Editing a helical minibinder against a MORN repeat protein

The target, a Bacteroidota MORN repeat protein or possibly one domain of it: MDFNKKNILTVTVIFLQLSCELPKTKNNVVVHYKKITANRELPQGVTINGLKQGLWIDYDTLGHFRSSVSFLNGIENGEFRIFGEFGKLVQKVDIQEGKYNGRFENYGENGKIYAMGNYKNNKKIGDWLYYDDNGVLTEQEKWDNGKMLSKKVFKK

The starting binder, 66 residues long: ELTPEEAVRAFNEAMQEGEAEVSSKAGSSEETQKRYEAIQSLFSQGLELLKKDLEAFEEFLAQLMQ

Modelled complex:
Amino acid sequence: MDFNKKNILTVTVIFLQLSCELPKTKNNVVVHYKKITANRELPQGVTINGLKQGLWIDYDTLGHFRSSVSFLNGIENGEFRIFGEFGKLVQKVDIQEGKYNGRFENYGENGKIYAMGNYKNNKKIGDWLYYDDNGVLTEQEKWDNGKMLSKKVFKK
Amino acid sequence: ELTPEEAVRAFNEAMQEGEAEVSSKAGSSEETQKRYEAIQSLFSQGLELLKKDLEAFEEFLAQLMQ
Repeated sequence: MDFNKKNILTVTVIFLQLSCELPKTKNNVVVHYKKITANRELPQGVTINGLKQGLWIDYDTLGHFRSSVSFLNGIENGEFRIFGEFGKLVQKVDIQEGKYNGRFENYGENGKIYAMGNYKNNKKIGDWLYYDDNGVLTEQEKWDNGKMLSKKVFKK
Repeated sequence: ELTPEEAVRAFNEAMQEGEAEVSSKAGSSEETQKRYEAIQSLFSQGLELLKKDLEAFEEFLAQLMQ
């Protein structure tokens, strides 16, 4: 009975309960699609009991990626990604419980990072580093709880 | 062995890796469009399986991760 213990037993019990008149204890899973054109729709994500769960993807009018982020019980939690023209990655930022919290990266047209730093609860912290198109450091900021402490600009 | 939560997390990570690959690679308009369609198809398949049958979703994910 307990081979793959939690996974198989849990799934088996759920299916048996579904066939045994379990009143309103099952999860209502709905898959959402975004209509791009009259004959074209693209998958966005799921809701479970009305709450967004897991990865959600949004699209521009051409069907290219516009943004993506994961949800936990309807609240953003995971890496938020923003895409530019033709779906090219422009920005990544970590989100925890709906707030910027963790790593931040901006990308230039050459695909290289041109800015990076960290957030804590929507506020910049620590070192923020900026680079030119050749990957050479051009500016460094130091932040504490959303307040800039210093800024150093480097010459070529 | 994956819990349902671990399976969903692994699926989301696999889709994010696909996003990164599509968005980071230069290529012809046709090649880029084919990559978008492949990722979108896998995403749709995974979501619909998650809705219908958690065990089938875990099997699909195991195949995808190979």

The site lay across the target's strands and adjoining loops. Binder helix 1 ran past target G54, L55, R81 and F83, while helix 2 stretched from target F65 over L42, P43 and I57 to V29, V31 and Y33. All structures and binding effects here, however plausible, were computed rather than measured. Each candidate was compared with the parent sequence, the best design up to that point.

The candidate E1->Q + L2->F + Y36->R + K51->R was classed as reducing predicted affinity. Binder positions 1 and 2, in a loop, had made no steady contact. On helix 2, Y36 had rested on target F65, and K51 on target V29 and V31. The candidate had no reliable placement, so the loss could not be traced to one edit, and the parent stayed.

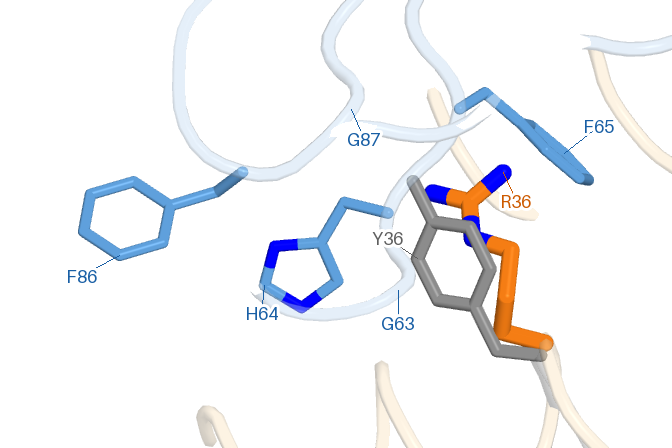
Y36->R laid onto the parent's pose near target H64, F65 and F86, with the old side chain gray, the new one orange and target residues blue. Each close-up shows one of several predicted models, with close polar atoms joined by dashes; the text follows the consensus of the predictions, so the two can differ.

Computed against the parent, E19->M was positive for binding. The helix 1 glutamate had formed a salt bridge with target R81, but it had also lain against target F65 and F83. Methionine gave up the bridge, kept those rings and reached target I57, which suggested that this patch preferred a nonpolar side chain to a charge. The pose shifted, bringing binder E5 onto target I48 and Q53 and letting binder N12 hydrogen-bond to target S70. This became the parent sequence.

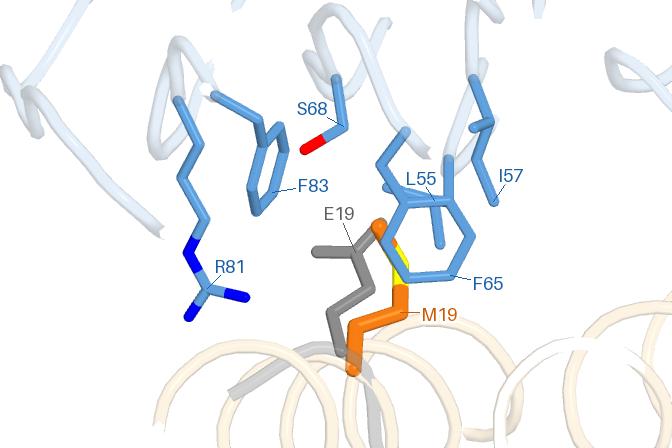
E19->M with target I57, F65, R81 and F83.

Binding was evaluated for S23->Y + S28->F + S44->M + L50->F, which hurt it badly in the prediction. Binder S23 had touched target F83 and hydrogen-bonded to the G87 backbone, and the loop residue S28 had met target F86. On helix 2, S44 had hydrogen-bonded to target Y33, and L50 had covered target V29. Every replacement was bulkier, so crowding was plausible, but no dependable pose emerged to show it. The set was dropped.

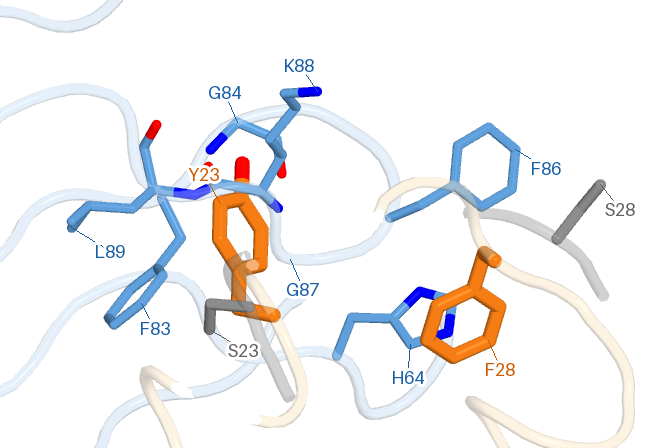
S23->Y + S28->F laid onto the parent's pose near target F83, F86 and G87.

M19->F + F43->L was classed as strongly affinity-reducing in the model. Binder M19 had fitted among target I57, F65 and F83, while F43 on helix 2 had spanned target P43, Q44, G45, L55 and I57. A rigid ring may have fitted poorly at 19, or leucine may have underfilled 43. With no trustworthy pose, the two could not be separated, and neither was kept.

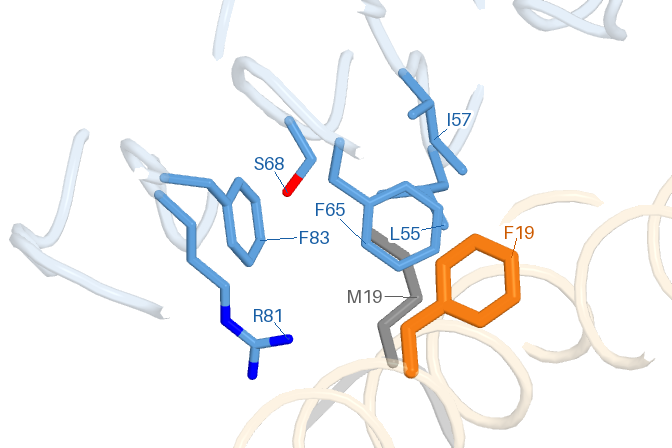
M19->F laid onto the parent's pose near target I57, F65 and F83.

The computed outcome of V8->T + S23->W + S28->F + E48->Y was sharply negative for binding. Binder V8 had touched target Q53, and E48 had hydrogen-bonded to target Y33. Again the serines beside target F83 and F86 became aromatic, and again the binder found no convincing placement. That hinted at limited room there, though other edits accompanied them both times. The parent stood.

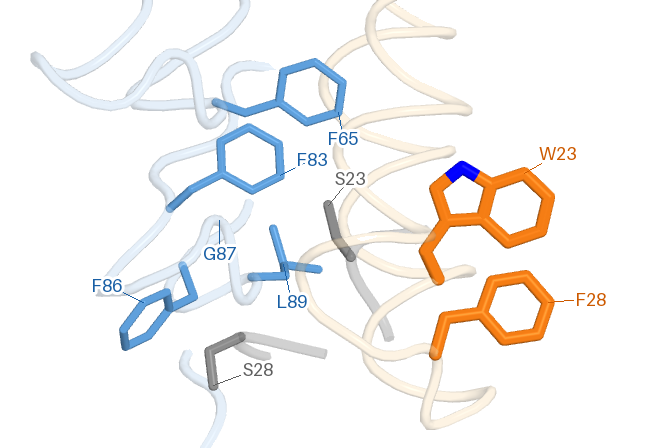
S23->W + S28->F laid onto the parent's pose near target F83, F86 and L89.

I39->R was evaluated and hurt predicted binding. The helix 2 isoleucine had only grazed target F65, and arginine found no steady partner. The pose moved, taking binder E5 off target I48 and Q53, and binder F43 off target G45. A charge was probably unwelcome beside this nonpolar patch, and the edit was discarded.

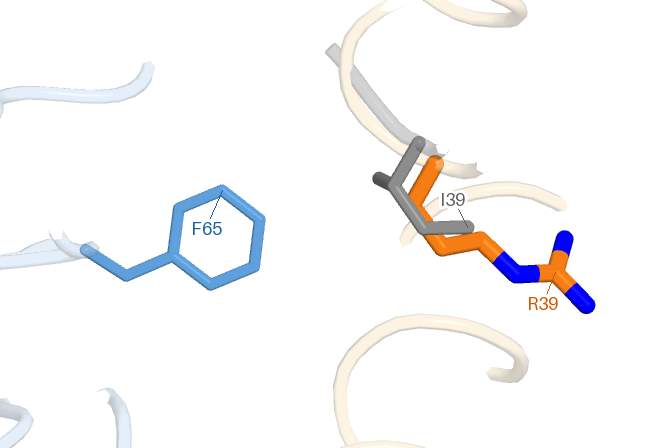
I39->R beside target F65.

N12->S was classed as enhancing predicted affinity. Both side chains lay on target G54 and L55, but the hydrogen bond from this helix 1 position moved from target S70 to the L55 backbone. The pose adjusted, and binder V8 reached target V46. The shorter serine may have let the helix settle closer to the strand. It was carried forward.

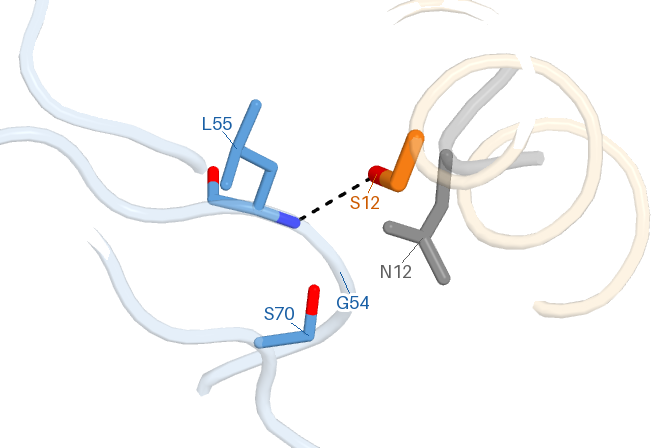
N12->S with target G54, L55 and S70, the old binder laid onto the new pose.

Against that parent, L50->V computed as negative for binding. Leucine had packed against target V29, which the shorter valine scarcely reached. As the pose shifted, binder M19 gained target I57, but binder R9, S29 and Q33 lost target L72, F86 and H64, respectively. This end of helix 2 seemed to need leucine's reach, and L50 stayed.

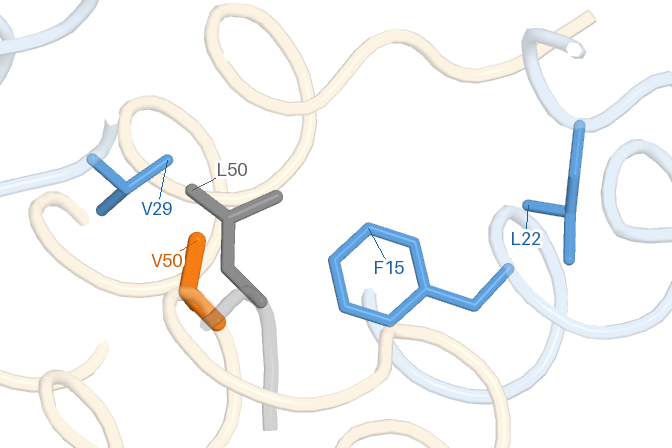
L50->V with target F15, L22 and V29.

Binding was evaluated for S23->A, which neither helped nor hurt in the model. In this parent the serine touched target L89, whereas alanine made no steady contact. The hydroxyl therefore seemed dispensable, and the parent was unchanged.

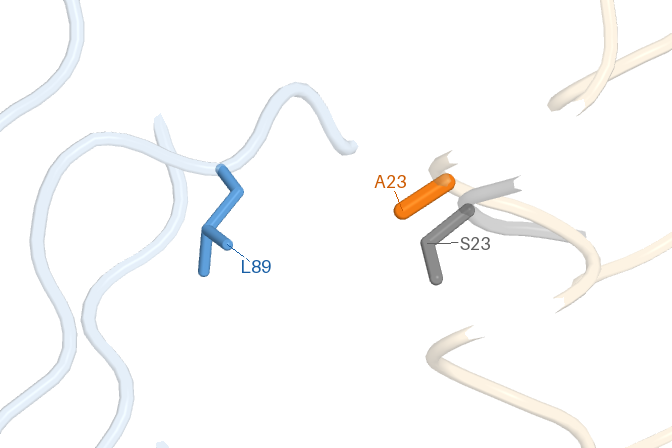
S23->A beside target L89.

Q40->Y + S44->R was classed as affinity-enhancing by prediction. On helix 2, tyrosine kept the glutamine's contacts with target L42 and Y59, let go of F65 and hydrogen-bonded to the G63 backbone. Arginine kept the serine's contact with target P43, lay along Y33 and hydrogen-bonded to the E41 backbone. Both offered a broad packing surface with a polar tip, which plausibly suited exposed backbone, though neither was tried alone.

The pose also shifted. Binder E37 formed a salt bridge with target R40 and binder M19 met target I57, while binder V8, S29 and Q33 lost their packing on target V46, F86 and H64. The pair entered the parent sequence.

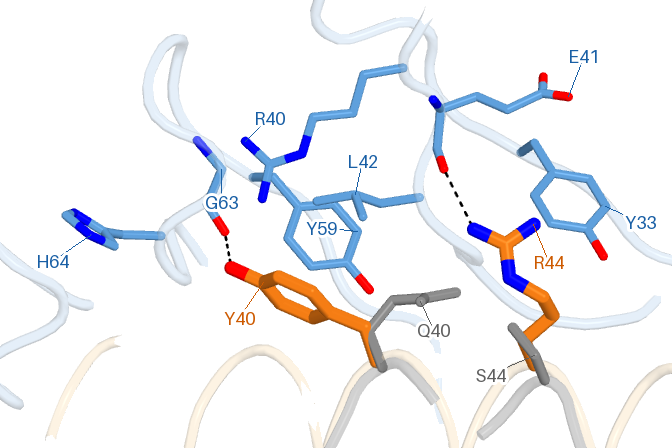
Q40->Y + S44->R with target Y33, E41, L42, Y59 and G63, the old binder laid onto the new pose.

Computed against the new parent, Q16->A was flat for binding. The helix 1 glutamine had packed on target L55, with a backbone hydrogen bond to target R81, and alanine only brushed those residues. The contacts did not explain why this cost so little. Q16 was retained.

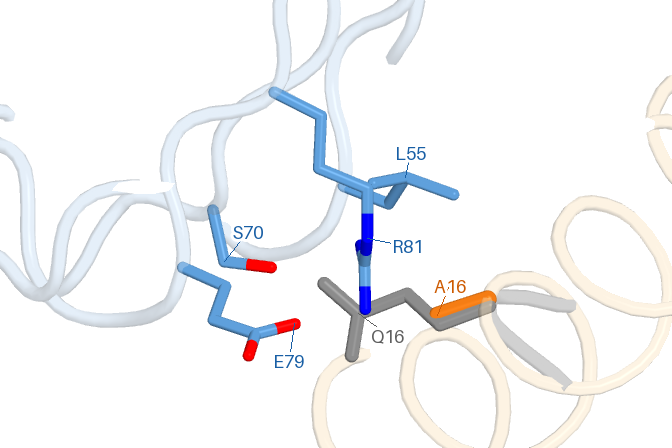
Q16->A with target L55 and R81.

Y36->R was evaluated on its own and left predicted binding about the same. Tyrosine had lain against target H64 and F65. Arginine kept H64, lost F65 and hydrogen-bonded to the target's F86 backbone, perhaps an even trade. The ring appeared replaceable in this parent, but the edit was not adopted.

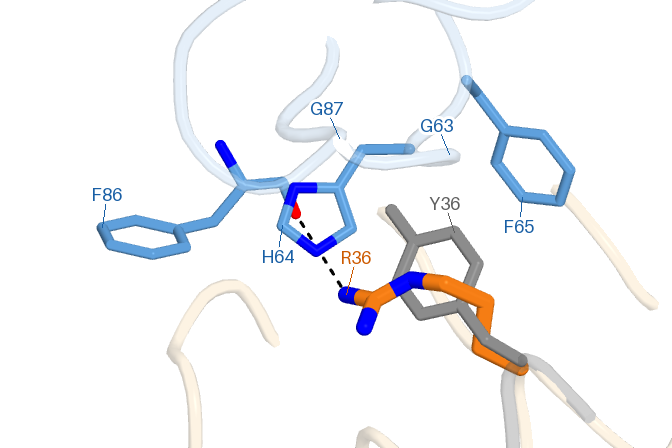
Y36->R with target H64, F65 and F86.

E5->S + Q33->N + F43->V + Q63->D was classed as reducing modelled affinity. Binder position 5 lost target I48 but kept Q53, position 33 stayed marginal, and position 63 on helix 3 had no steady contact either way. At binder position 43, valine kept target P43 and I57 but lost Q44 and L55. Losing the ring was a plausible cause, though it was not isolated, and the set was rejected.

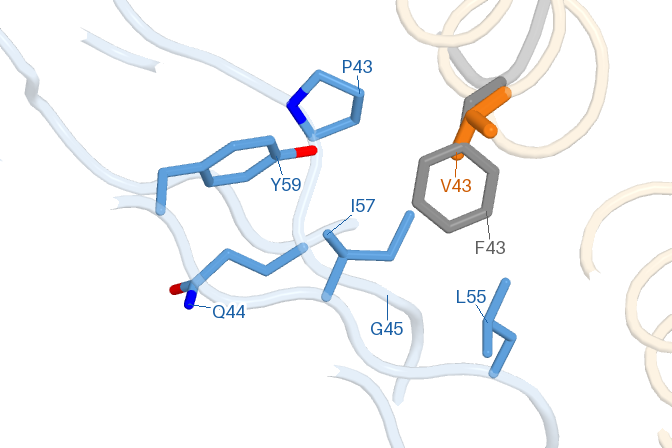
F43->V with target P43, Q44, L55 and I57.

The computed outcome for Y36->R + I39->V was flat. Arginine again left target F65, this time packing on and hydrogen-bonding to target H64, and valine loosened the isoleucine's hold on F65. Unlike the earlier arginine at 39, a smaller nonpolar residue seemed tolerable there. The parent stayed.

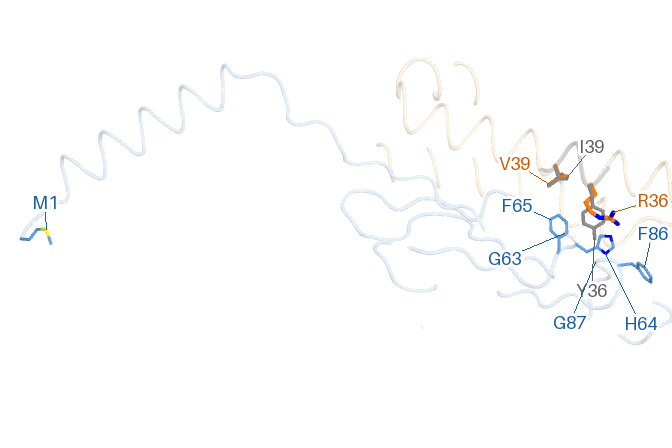
Y36->R + I39->V with target H64, F65 and F86.

Binding was evaluated for M19->V, which made no clear predicted difference. Valine lost target I57 but still met F65 and F83, and binder Q16 exchanged its backbone hydrogen bond for another hydrogen bond to the same target R81. Nonpolar contact with the rings thus seemed to matter more than length. Methionine remained for the time being.

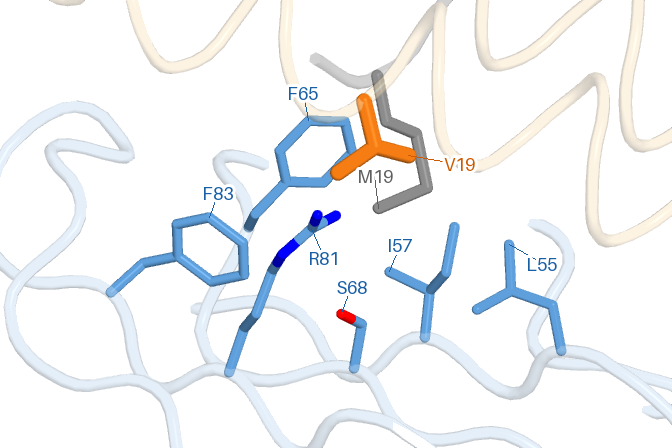
M19->V with target I57, F65, R81 and F83.

E13->V + L47->A was classed as affinity-reducing in the prediction. Binder position 13 made no steady contact before or after. On helix 2, L47 had covered target V31, G45 and V46, whereas alanine reached only V31. That lost nonpolar packing was the likelier explanation, although the edits came together. Neither was kept.

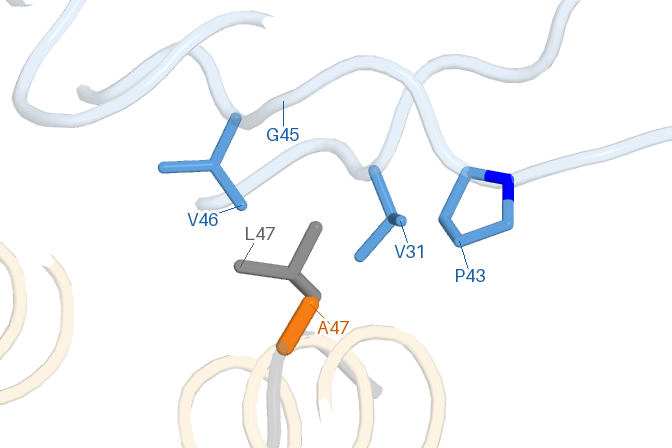
L47->A with target V31, G45 and V46.

Computed against the parent, M19->V + Q33->E + I39->Y + K51->A was positive for binding. Valine again kept target F65 and F83 without I57, while the tyrosine at binder position 39 now reached I57 as well as F65, perhaps filling the room methionine had left. Binder E33 packed on and hydrogen-bonded to target H64, which the glutamine had hardly touched. A51 kept target V29 but lost V31, and binder R44 and E48 lost their packing on target Y33 and V31. M19->V alone had been neutral, so the gain presumably involved the other edits or their combination. All four were carried forward.

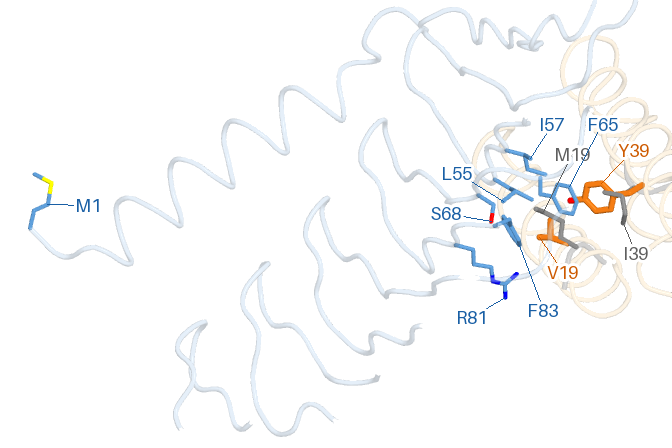
M19->V + I39->Y with target I57, F65 and F83.

That candidate was the best overall, predicted to bind far better than the start, with a confidently modelled interface. It carried N12->S + E19->V + Q33->E + I39->Y + Q40->Y + S44->R + K51->A.

Its sequence: ELTPEEAVRAFSEAMQEGVAEVSSKAGSSEETEKRYEAYYSLFRQGLELLAKDLEAFEEFLAQLMQ

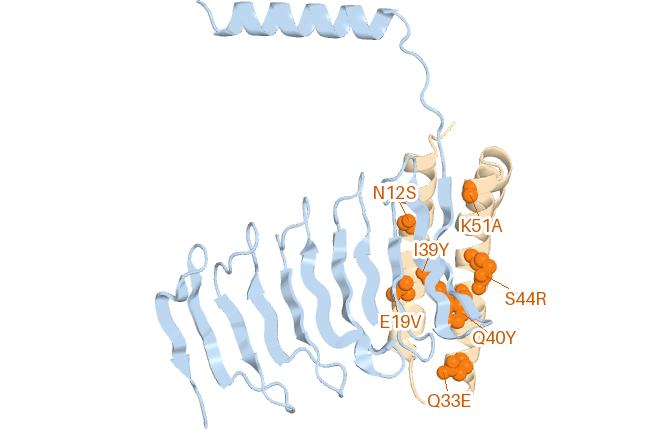
The final complex, with the target pale blue, the binder pale orange and side chains that differ from the start as orange spheres.

The predictions favored a nonpolar core along the target's strands. That meant methionine or valine at binder position 19 against target F65 and F83, and an uncharged residue at 39, where tyrosine reached target I57. It also meant phenylalanine at 43 over target P43, L55 and I57, and leucines at 47 and 50 over target V31, V46 and V29. The case for 43 and 47 rested on combined edits.

Around that core, the predictions favored hydrogen bonds to the target's backbone, from a small serine at binder position 12 to L55, and from tyrosine at 40 and arginine at 44, as a pair, to G63 and E41. Glutamate at 33 beside target H64 belonged to the best combination, while binder positions 16 and 36 tolerated the substitutions tried alone. The things to avoid, by these models, were charge at 19 or 39, shorter side chains at 43, 47 or 50 and, less certainly, large rings at 19, 23 and 28.